A nanobody against the DNA-binding domain of a methylated-DNA-[protein]-cysteine S-methyltransferase

The surface this nanobody covered was made of two helical stretches and the loops around them, including the tail of the chain. The target was a methylated-DNA-[protein]-cysteine S-methyltransferase DNA binding domain-containing protein. Every structure and binding effect here was computed, and no binder was made or measured.

Target sequence: MEQGTFTDQVYQVVARIPYGRVATYGQIAFFIGAPRSARQVGNALSHTPSFLSLPCHRVVNRLGRTAPGWTEQRRLLEGEGVSFRENGTVDLARSLWRPEE

Starting nanobody, numbered sequentially along the chain: QVQLQESGGGLVQPGGSLRLSCTASESTKSIVVVGWYRQISGKERELVARIIKIIDRIDYSDSVKGRFTITRDNTKNTVYLQMNSLKRGDTAVYYCNAKLQRRGIESEIWGQGTQVTVSS

This is the structural model for those sequences.
């Protein structure tokens, strides 16, 4: 898969994450048919052009952790009604995006 | 457990056409990516065409673009690959592949494969 095509597909999936839900890097990679490419998903999102206005804050890791150094991400998610566990991770059982539903 | 069954392979002359079918054993609601791969003898399995359902996108490999068309019939739980203008280099075993998410659990399923042979 060409890098530009991969990045475009990542952005298209992220744009579809519903308000109040989260997706993981690995889930996004799986949804575009590249299940071993979670790191590349993260790289694409770290370089997201601001003019795209993507809801990148809705992306967390497999354990539900927000991006290191992005202190506002949790506040944005809590403003959308996303619950956090005591250890600071998103409650994925409640908040994970399940597009089949 | 979802199973995939391919059909439609066979022997065809260069320039000919074949239509492959891949039927799922149950509802395809949980499938997020479905498509076709092929394994040319002596090579690794490679993508031919796939449907990425969440973004309504179809990808084709460069080697088949313009000649092959992937389509889906949800009422029959079936994905088709129409192969036109076949070349000797298209000779391969063609595999149906599906990636599923059910209750947050990811899985991948392969069909058993169907042989396509392009020979004059």
């Amino acid at each position: 898969m060409e890098q530009g095509t991969f990045t475009d597909q990542v952005y298209q999936v992220v744009a579809r994450i519903p308000y109040g839900r989260v997706a993981t890097y690995g889930q996004i990679a799986f949804f575009i048919g590249a299940p071993r490419s979670a790191r590349q998903v993260g790289n694409a999102l770290s370089h997201t052009p601001s003019f795209l206005s993507l809801p990148c804050h809705r992306v967390v890791n497999r354990l539900g952790r927000t991006a290191p150094g992005w202190t506002e991400q949790r506040r944005l998610l809590e403003g959308e009604g996303v619950s956090f566990r005591e250890n600071g991770t998103v409650d994925l059982a409640r908040s994970l995006w399940r597009p089949e539903e | 457990q979802v199973q995939l069954q391919e059909s439609g392979g066979g022997l065809v002359q260069p320039g000919g056409s074949l239509r492959l079918s891949c039927t799922a054993s149950e509802s395809t609601k949980s499938i997020v990516v479905v498509g076709w791969y092929r394994q040319i003898s002596g090579k690794e399995r490679e993508l031919v065409a796939r449907i990425i359902k969440i973004i309504d996108r179809i990808d084709y490999s460069d080697s088949v673009k313009g000649r092959f068309t992937i389509t889906r019939d949800n009422t029959k739980n079936t994905v088709y690959l129409q192969m036109n203008s076949l070349k000797r280099g298209d000779t391969a075993v063609y595999y149906c592949n599906a990636k599923l998410q059910r209750r947050g659990i990811e899985s991948e399923i392969w069909g058993q494969g169907t042989q396509v042979t392009v020979s004059s």

One target helix offered Asp8, Gln9, Gln12, Val13 and Arg16, and these faced the binder's CDR2. The other carried Gln27, Phe30, Phe31 and Ile32, followed by Gly33 in a loop, and was approached by all the CDRs. The tail, Leu96 to Glu100, lay alongside. A script chose swaps in the binder, and each variant was compared with the best design so far, the reference.

The first variant combined R50L in CDR2 with G104H in CDR3, for a large predicted loss. Arg50 had hydrogen-bonded to the backbone of target Ile32 and Gly33, whereas leucine made no steady contact. His104 reached target Leu96 and Arg98, but binder Gln101 lost its bond to target Gln27. Neither swap could be blamed individually.

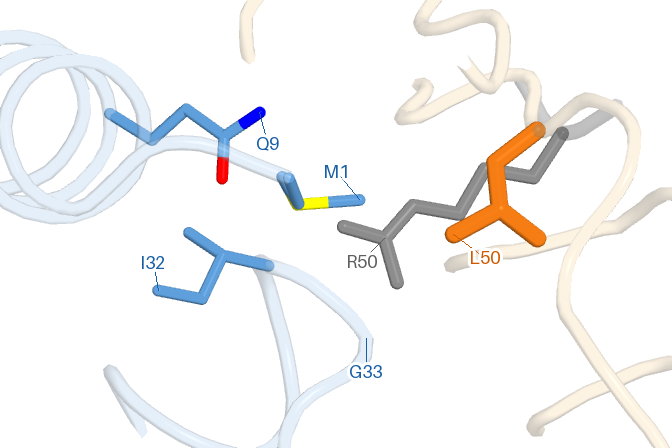
R50L is shown near target Ile32 and Gly33, with the old side chain gray, the new one orange and target residues blue. Dashes in these pictures mark polar contacts in a single prediction; the text goes by what most predictions agree on, which may be fewer bonds.

K29R in CDR1 with I52A in CDR2 was computed to be favorable. Lys29 had only grazed target Glu100, while arginine hydrogen-bonded to its backbone. Alanine touched target Ile32 more lightly than isoleucine had. The new bond may have helped, or the smaller residue may have eased crowding. This variant became the reference.

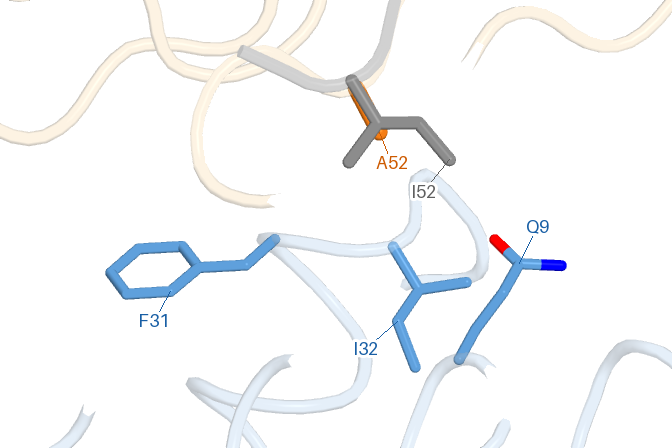
I52A is shown beside target Phe31 and Ile32.

Next came V33W, A52V and S107I, a predicted loss. In CDR1, Trp33 bonded to the backbone of target Ile32 but gave up valine's contact with Phe31. Val52 leaned on target Ile32, and position 107 stayed peripheral. Binder Arg50 and Gln101 lost bonds to target Gly33 and Gln27, respectively, suggesting that the added bulk displaced its neighbors.

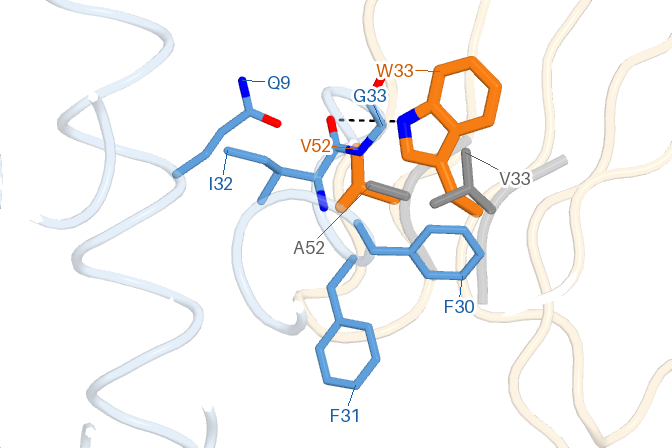
V33W and A52V are shown with target Phe31, Ile32 and Gly33.

S30A, R57L and L100M together were computed to be strongly unfavorable. Binder positions 30 and 100 had hardly engaged the target. Leu57 still lay against target Gln9, but could not form the salt bridge to Asp8 that arginine had made in the starting design. Arg50 also lost its bond to target Gly33. These changes only partly explained so large a drop.

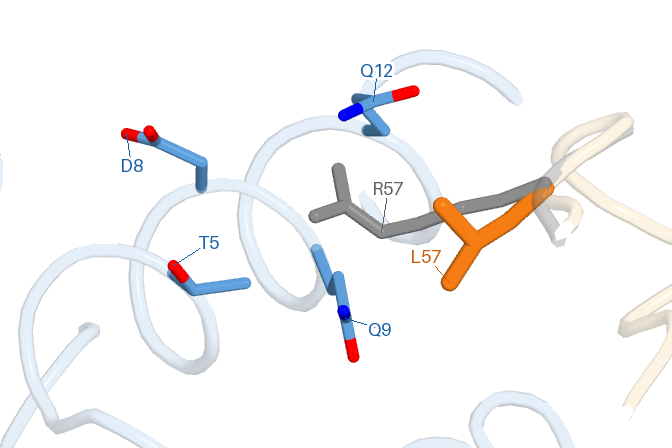
R57L is shown near target Asp8, Gln9 and Gln12.

Q101F, alone in CDR3, brought a predicted gain. Glutamine had hydrogen-bonded to target Gln27, Glu100 and the backbone of Trp97. Phenylalanine gave up those bonds and nestled against target Gln27, Phe30, Phe31 and Pro99. Covering these aromatic and proline rings was apparently worth more than polar bonds that water could also supply. The reference now carried Phe101.

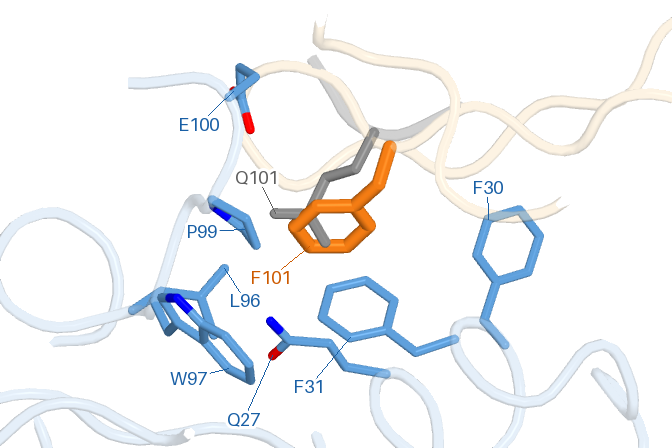
Q101F is shown among target Gln27, Phe30, Phe31 and Pro99.

With V33T, L100N and F101N, the predicted loss was large. Thr33 kept valine's contacts and added target Ile32, while Asn100 remained marginal. Asn101 retained only target Phe31, and binder Arg29 left target Glu100. The small, polar side chain at 101 was the likeliest cause, since it uncovered much of the ring cluster.

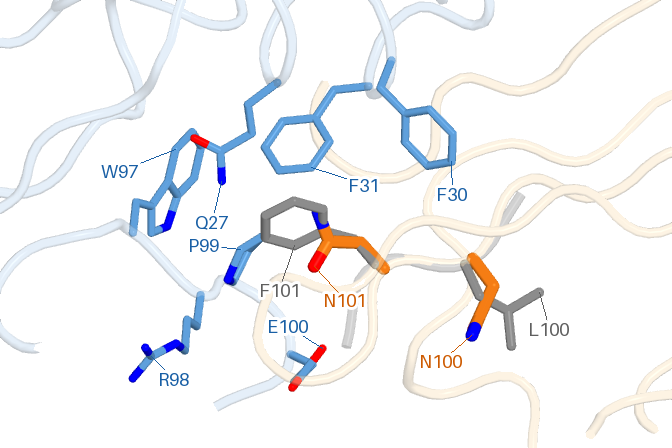
F101N and L100N are shown near target Gln27, Phe30, Phe31 and Pro99.

Pairing S30I with E106L was computed to be very unfavorable. Ile30 pressed closer to target Glu100 than serine had, and in CDR3 Leu106 added target Gln27 to glutamate's contact with Phe30. Arg50 lost its bond to the backbone of target Ile32. The contacts did not readily explain the size of the loss, but more hydrophobic contact was no guarantee of improvement.

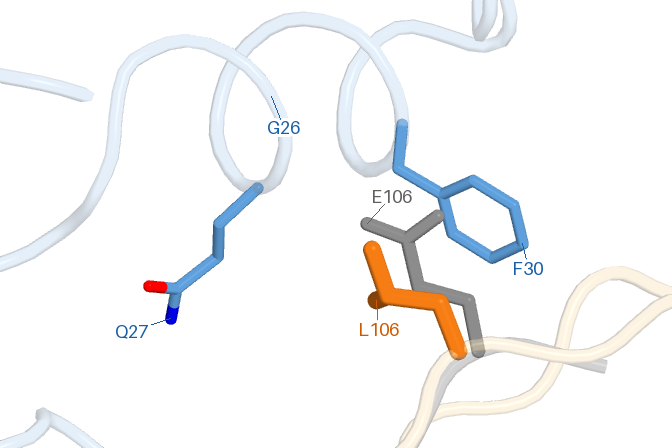
E106L is shown beside target Gly26, Gln27 and Phe30.

R29K with E106R left predicted binding essentially unchanged, and the reference stayed. Lysine loosened the contact with target Glu100, while Arg106 kept target Phe30 and reached Gly26. Unless the effects cancelled, position 106 tolerated a charge reversal, perhaps because either long side chain could lie across the ring with its tip in water.

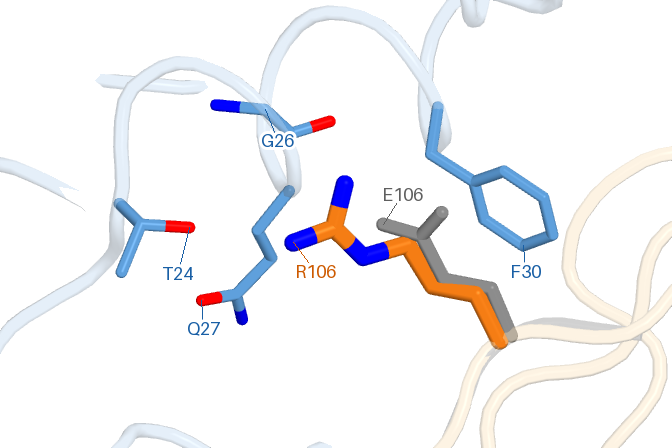
E106R is shown with target Gly26, Gln27 and Phe30.

F101Y with E106R gave a predicted loss. Tyrosine hydrogen-bonded to target Gln27 and the Trp97 backbone, and touched more of the tail, but left Phe30. Arg106 bonded to the backbone of target Gly26, and Arg29 slipped off target Glu100. Since E106R had appeared in a neutral variant, suspicion fell on the tyrosine, whose hydroxyl may have repositioned the ring.

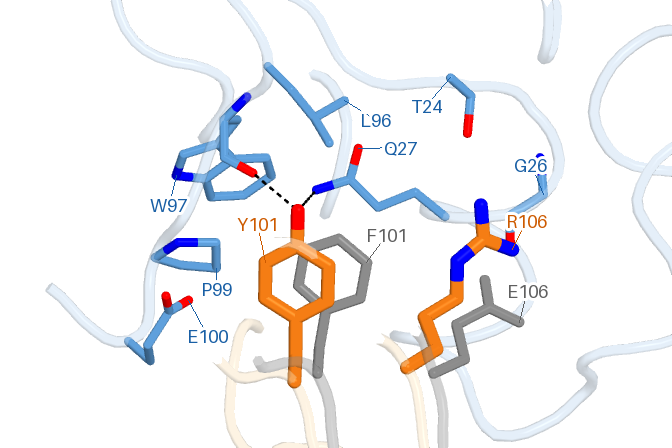
F101Y and E106R are shown near target Gly26, Gln27, Trp97 and Pro99.

A large predicted loss followed from V32T, V33S and E106S. The CDR1 valines had covered target Phe30, Phe31 and Gly33. Thr32 held only Phe31, and Ser33 scarcely reached the surface, although Ser106 still met target Phe30. Putting hydroxyls in place of methyl groups probably weakened the nonpolar cover over this helix.

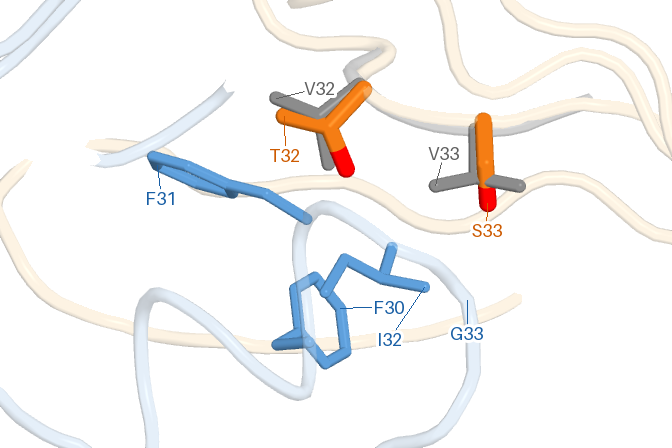
V33S and V32T are shown against target Phe30, Phe31 and Gly33.

The combination of R50L, D59N and S107T was computed to be favorable. Leu50 gave up arginine's backbone bonds but rested on target Gly33. Asn59 kept aspartate's hydrogen bond to target Gln9, Thr107 stayed peripheral, and Arg57 gained a bond to target Gln12. Removing charges at both 50 and 59 may have made CDR2 easier to bury. R50L had also been in the first variant, so its effect seemed to depend on its company. All three swaps entered the reference.

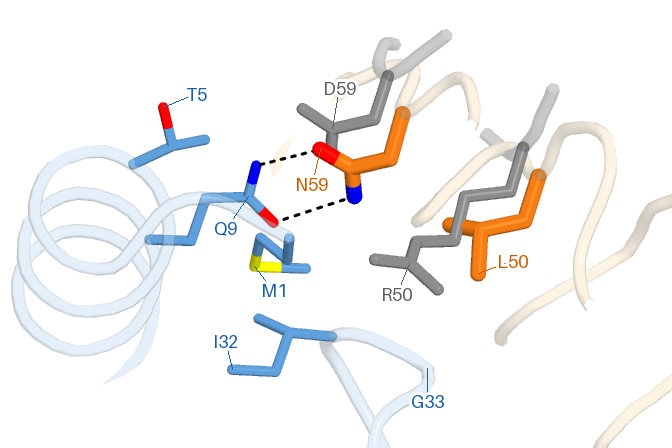
D59N and R50L are shown near target Gln9, Ile32 and Gly33.

F101N with E108R produced a large predicted loss. Asparagine again kept target Phe31 while losing Gln27 and Pro99, and Arg29 again left target Glu100. Arg108 made firmer contact with target Pro35, and framework Asp62 moved away from the like-charged target Glu2, but neither rescued the variant. The repeated pattern pointed to the missing ring.

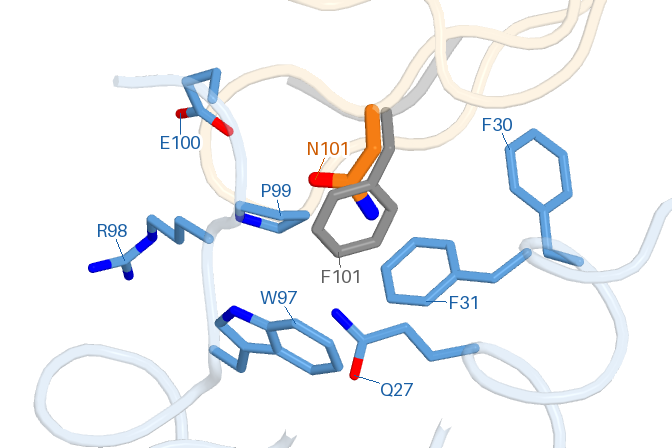
F101N is shown with target Gln27, Phe31 and Pro99.

L100I alone made no appreciable predicted difference and was not kept. Both side chains merely brushed target Phe30, so moving the branch point probably changed little at the interface.

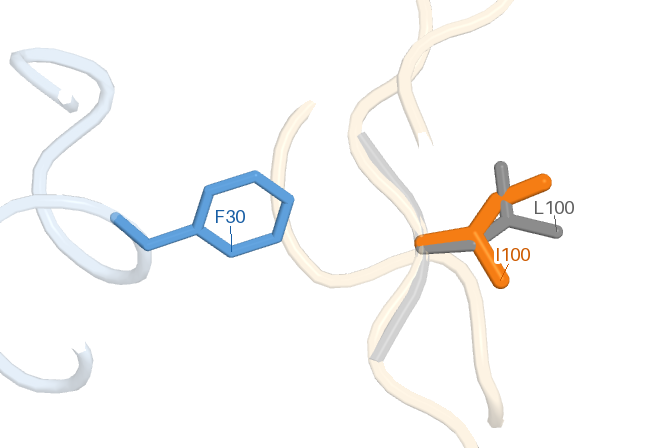
L100I is shown next to target Phe30.

I55M with F101L was computed to be highly unfavorable. Ile55 had lain along target Gln9, Gln12, Val13 and Arg16, and Phe101 against target Gln27, Phe31 and Pro99. The variant could not be placed on the target with confidence, so its contacts were unknown. Both replacements were hydrophobic, hinting that shape mattered at one or both sites.

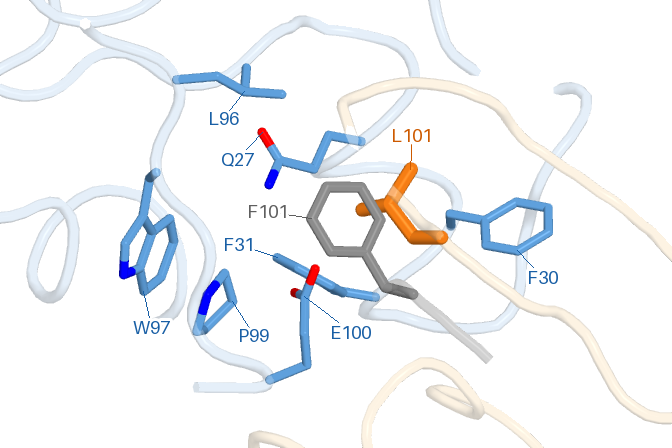
F101L is shown near target Gln27, Phe31 and Pro99.

For I55T, N59L and R102L, the result was a predicted loss. The shorter Thr55 kept target Gln12 and Val13 but lost Gln9 and Arg16. Leu59 could not hydrogen-bond to target Gln9, and Arg57 let go of target Gln12. Leu102 and Arg29 engaged target Glu100 more closely, which apparently did not offset the loosening of CDR2.

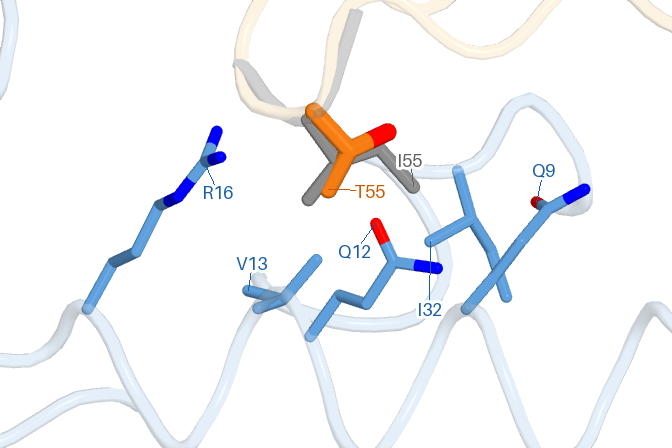
I55T is shown along target Gln9, Gln12, Val13 and Arg16.

R57K with N59D was likewise computed to be unfavorable. Arginine had formed a salt bridge with target Asp8 and a hydrogen bond with Gln12, while lysine only skimmed Gln9. Asp59 did not keep asparagine's bond to target Gln9, though aspartate had made it in earlier designs. Positive charge alone seemed insufficient at 57, where arginine's broad guanidinium group could serve several partners. The reference stood.

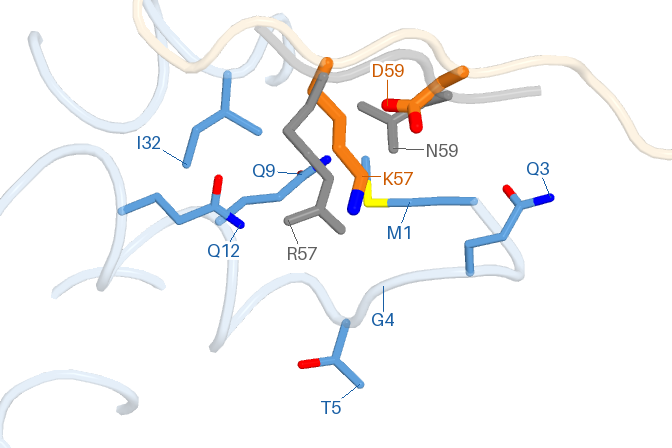
R57K and N59D are shown near target Gln9 and Gln12.

The best design overall carried K29R, R50L, I52A, D59N, Q101F and S107T. It showed a large predicted gain over the start, with a confidently modelled interface.

Final sequence: QVQLQESGGGLVQPGGSLRLSCTASESTRSIVVVGWYRQISGKERELVALIAKIIDRINYSDSVKGRFTITRDNTKNTVYLQMNSLKRGDTAVYYCNAKLFRRGIETEIWGQGTQVTVSS

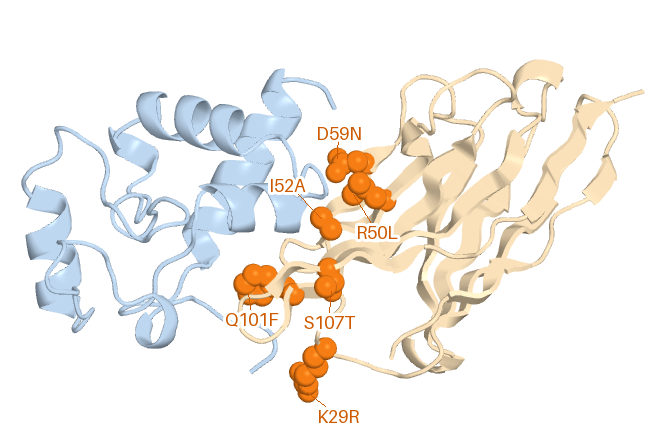
The final complex is shown with the target pale blue, the binder pale orange and side chains that differ from the start as orange spheres.

The predictions favored nonpolar cover over target Phe30, Phe31 and Pro99. Phenylalanine at binder position 101 was the only gain traced to a single swap, and it worked alongside valines at 32 and 33. Along the helix bearing target Asp8 to Arg16, they favored isoleucine at 55, arginine at 57 for Asp8 and Gln12, and a hydrogen-bonding side chain at 59 for Gln9. Alanine at 52 and leucine at 50 sat by target Ile32 and Gly33, and arginine at 29 met target Glu100, though each arrived with other swaps. Binder Ile54, Lys99 and Arg103 also carried contacts but were never varied.

The predictions argued against asparagine, tyrosine or leucine at 101, tryptophan at 33, polar replacements for the CDR1 valines, and giving up Ile55 or Arg57, with the caution that these were all tried in combinations. Extra hydrogen bonds or hydrophobic contacts at the rim did not by themselves signal a better design.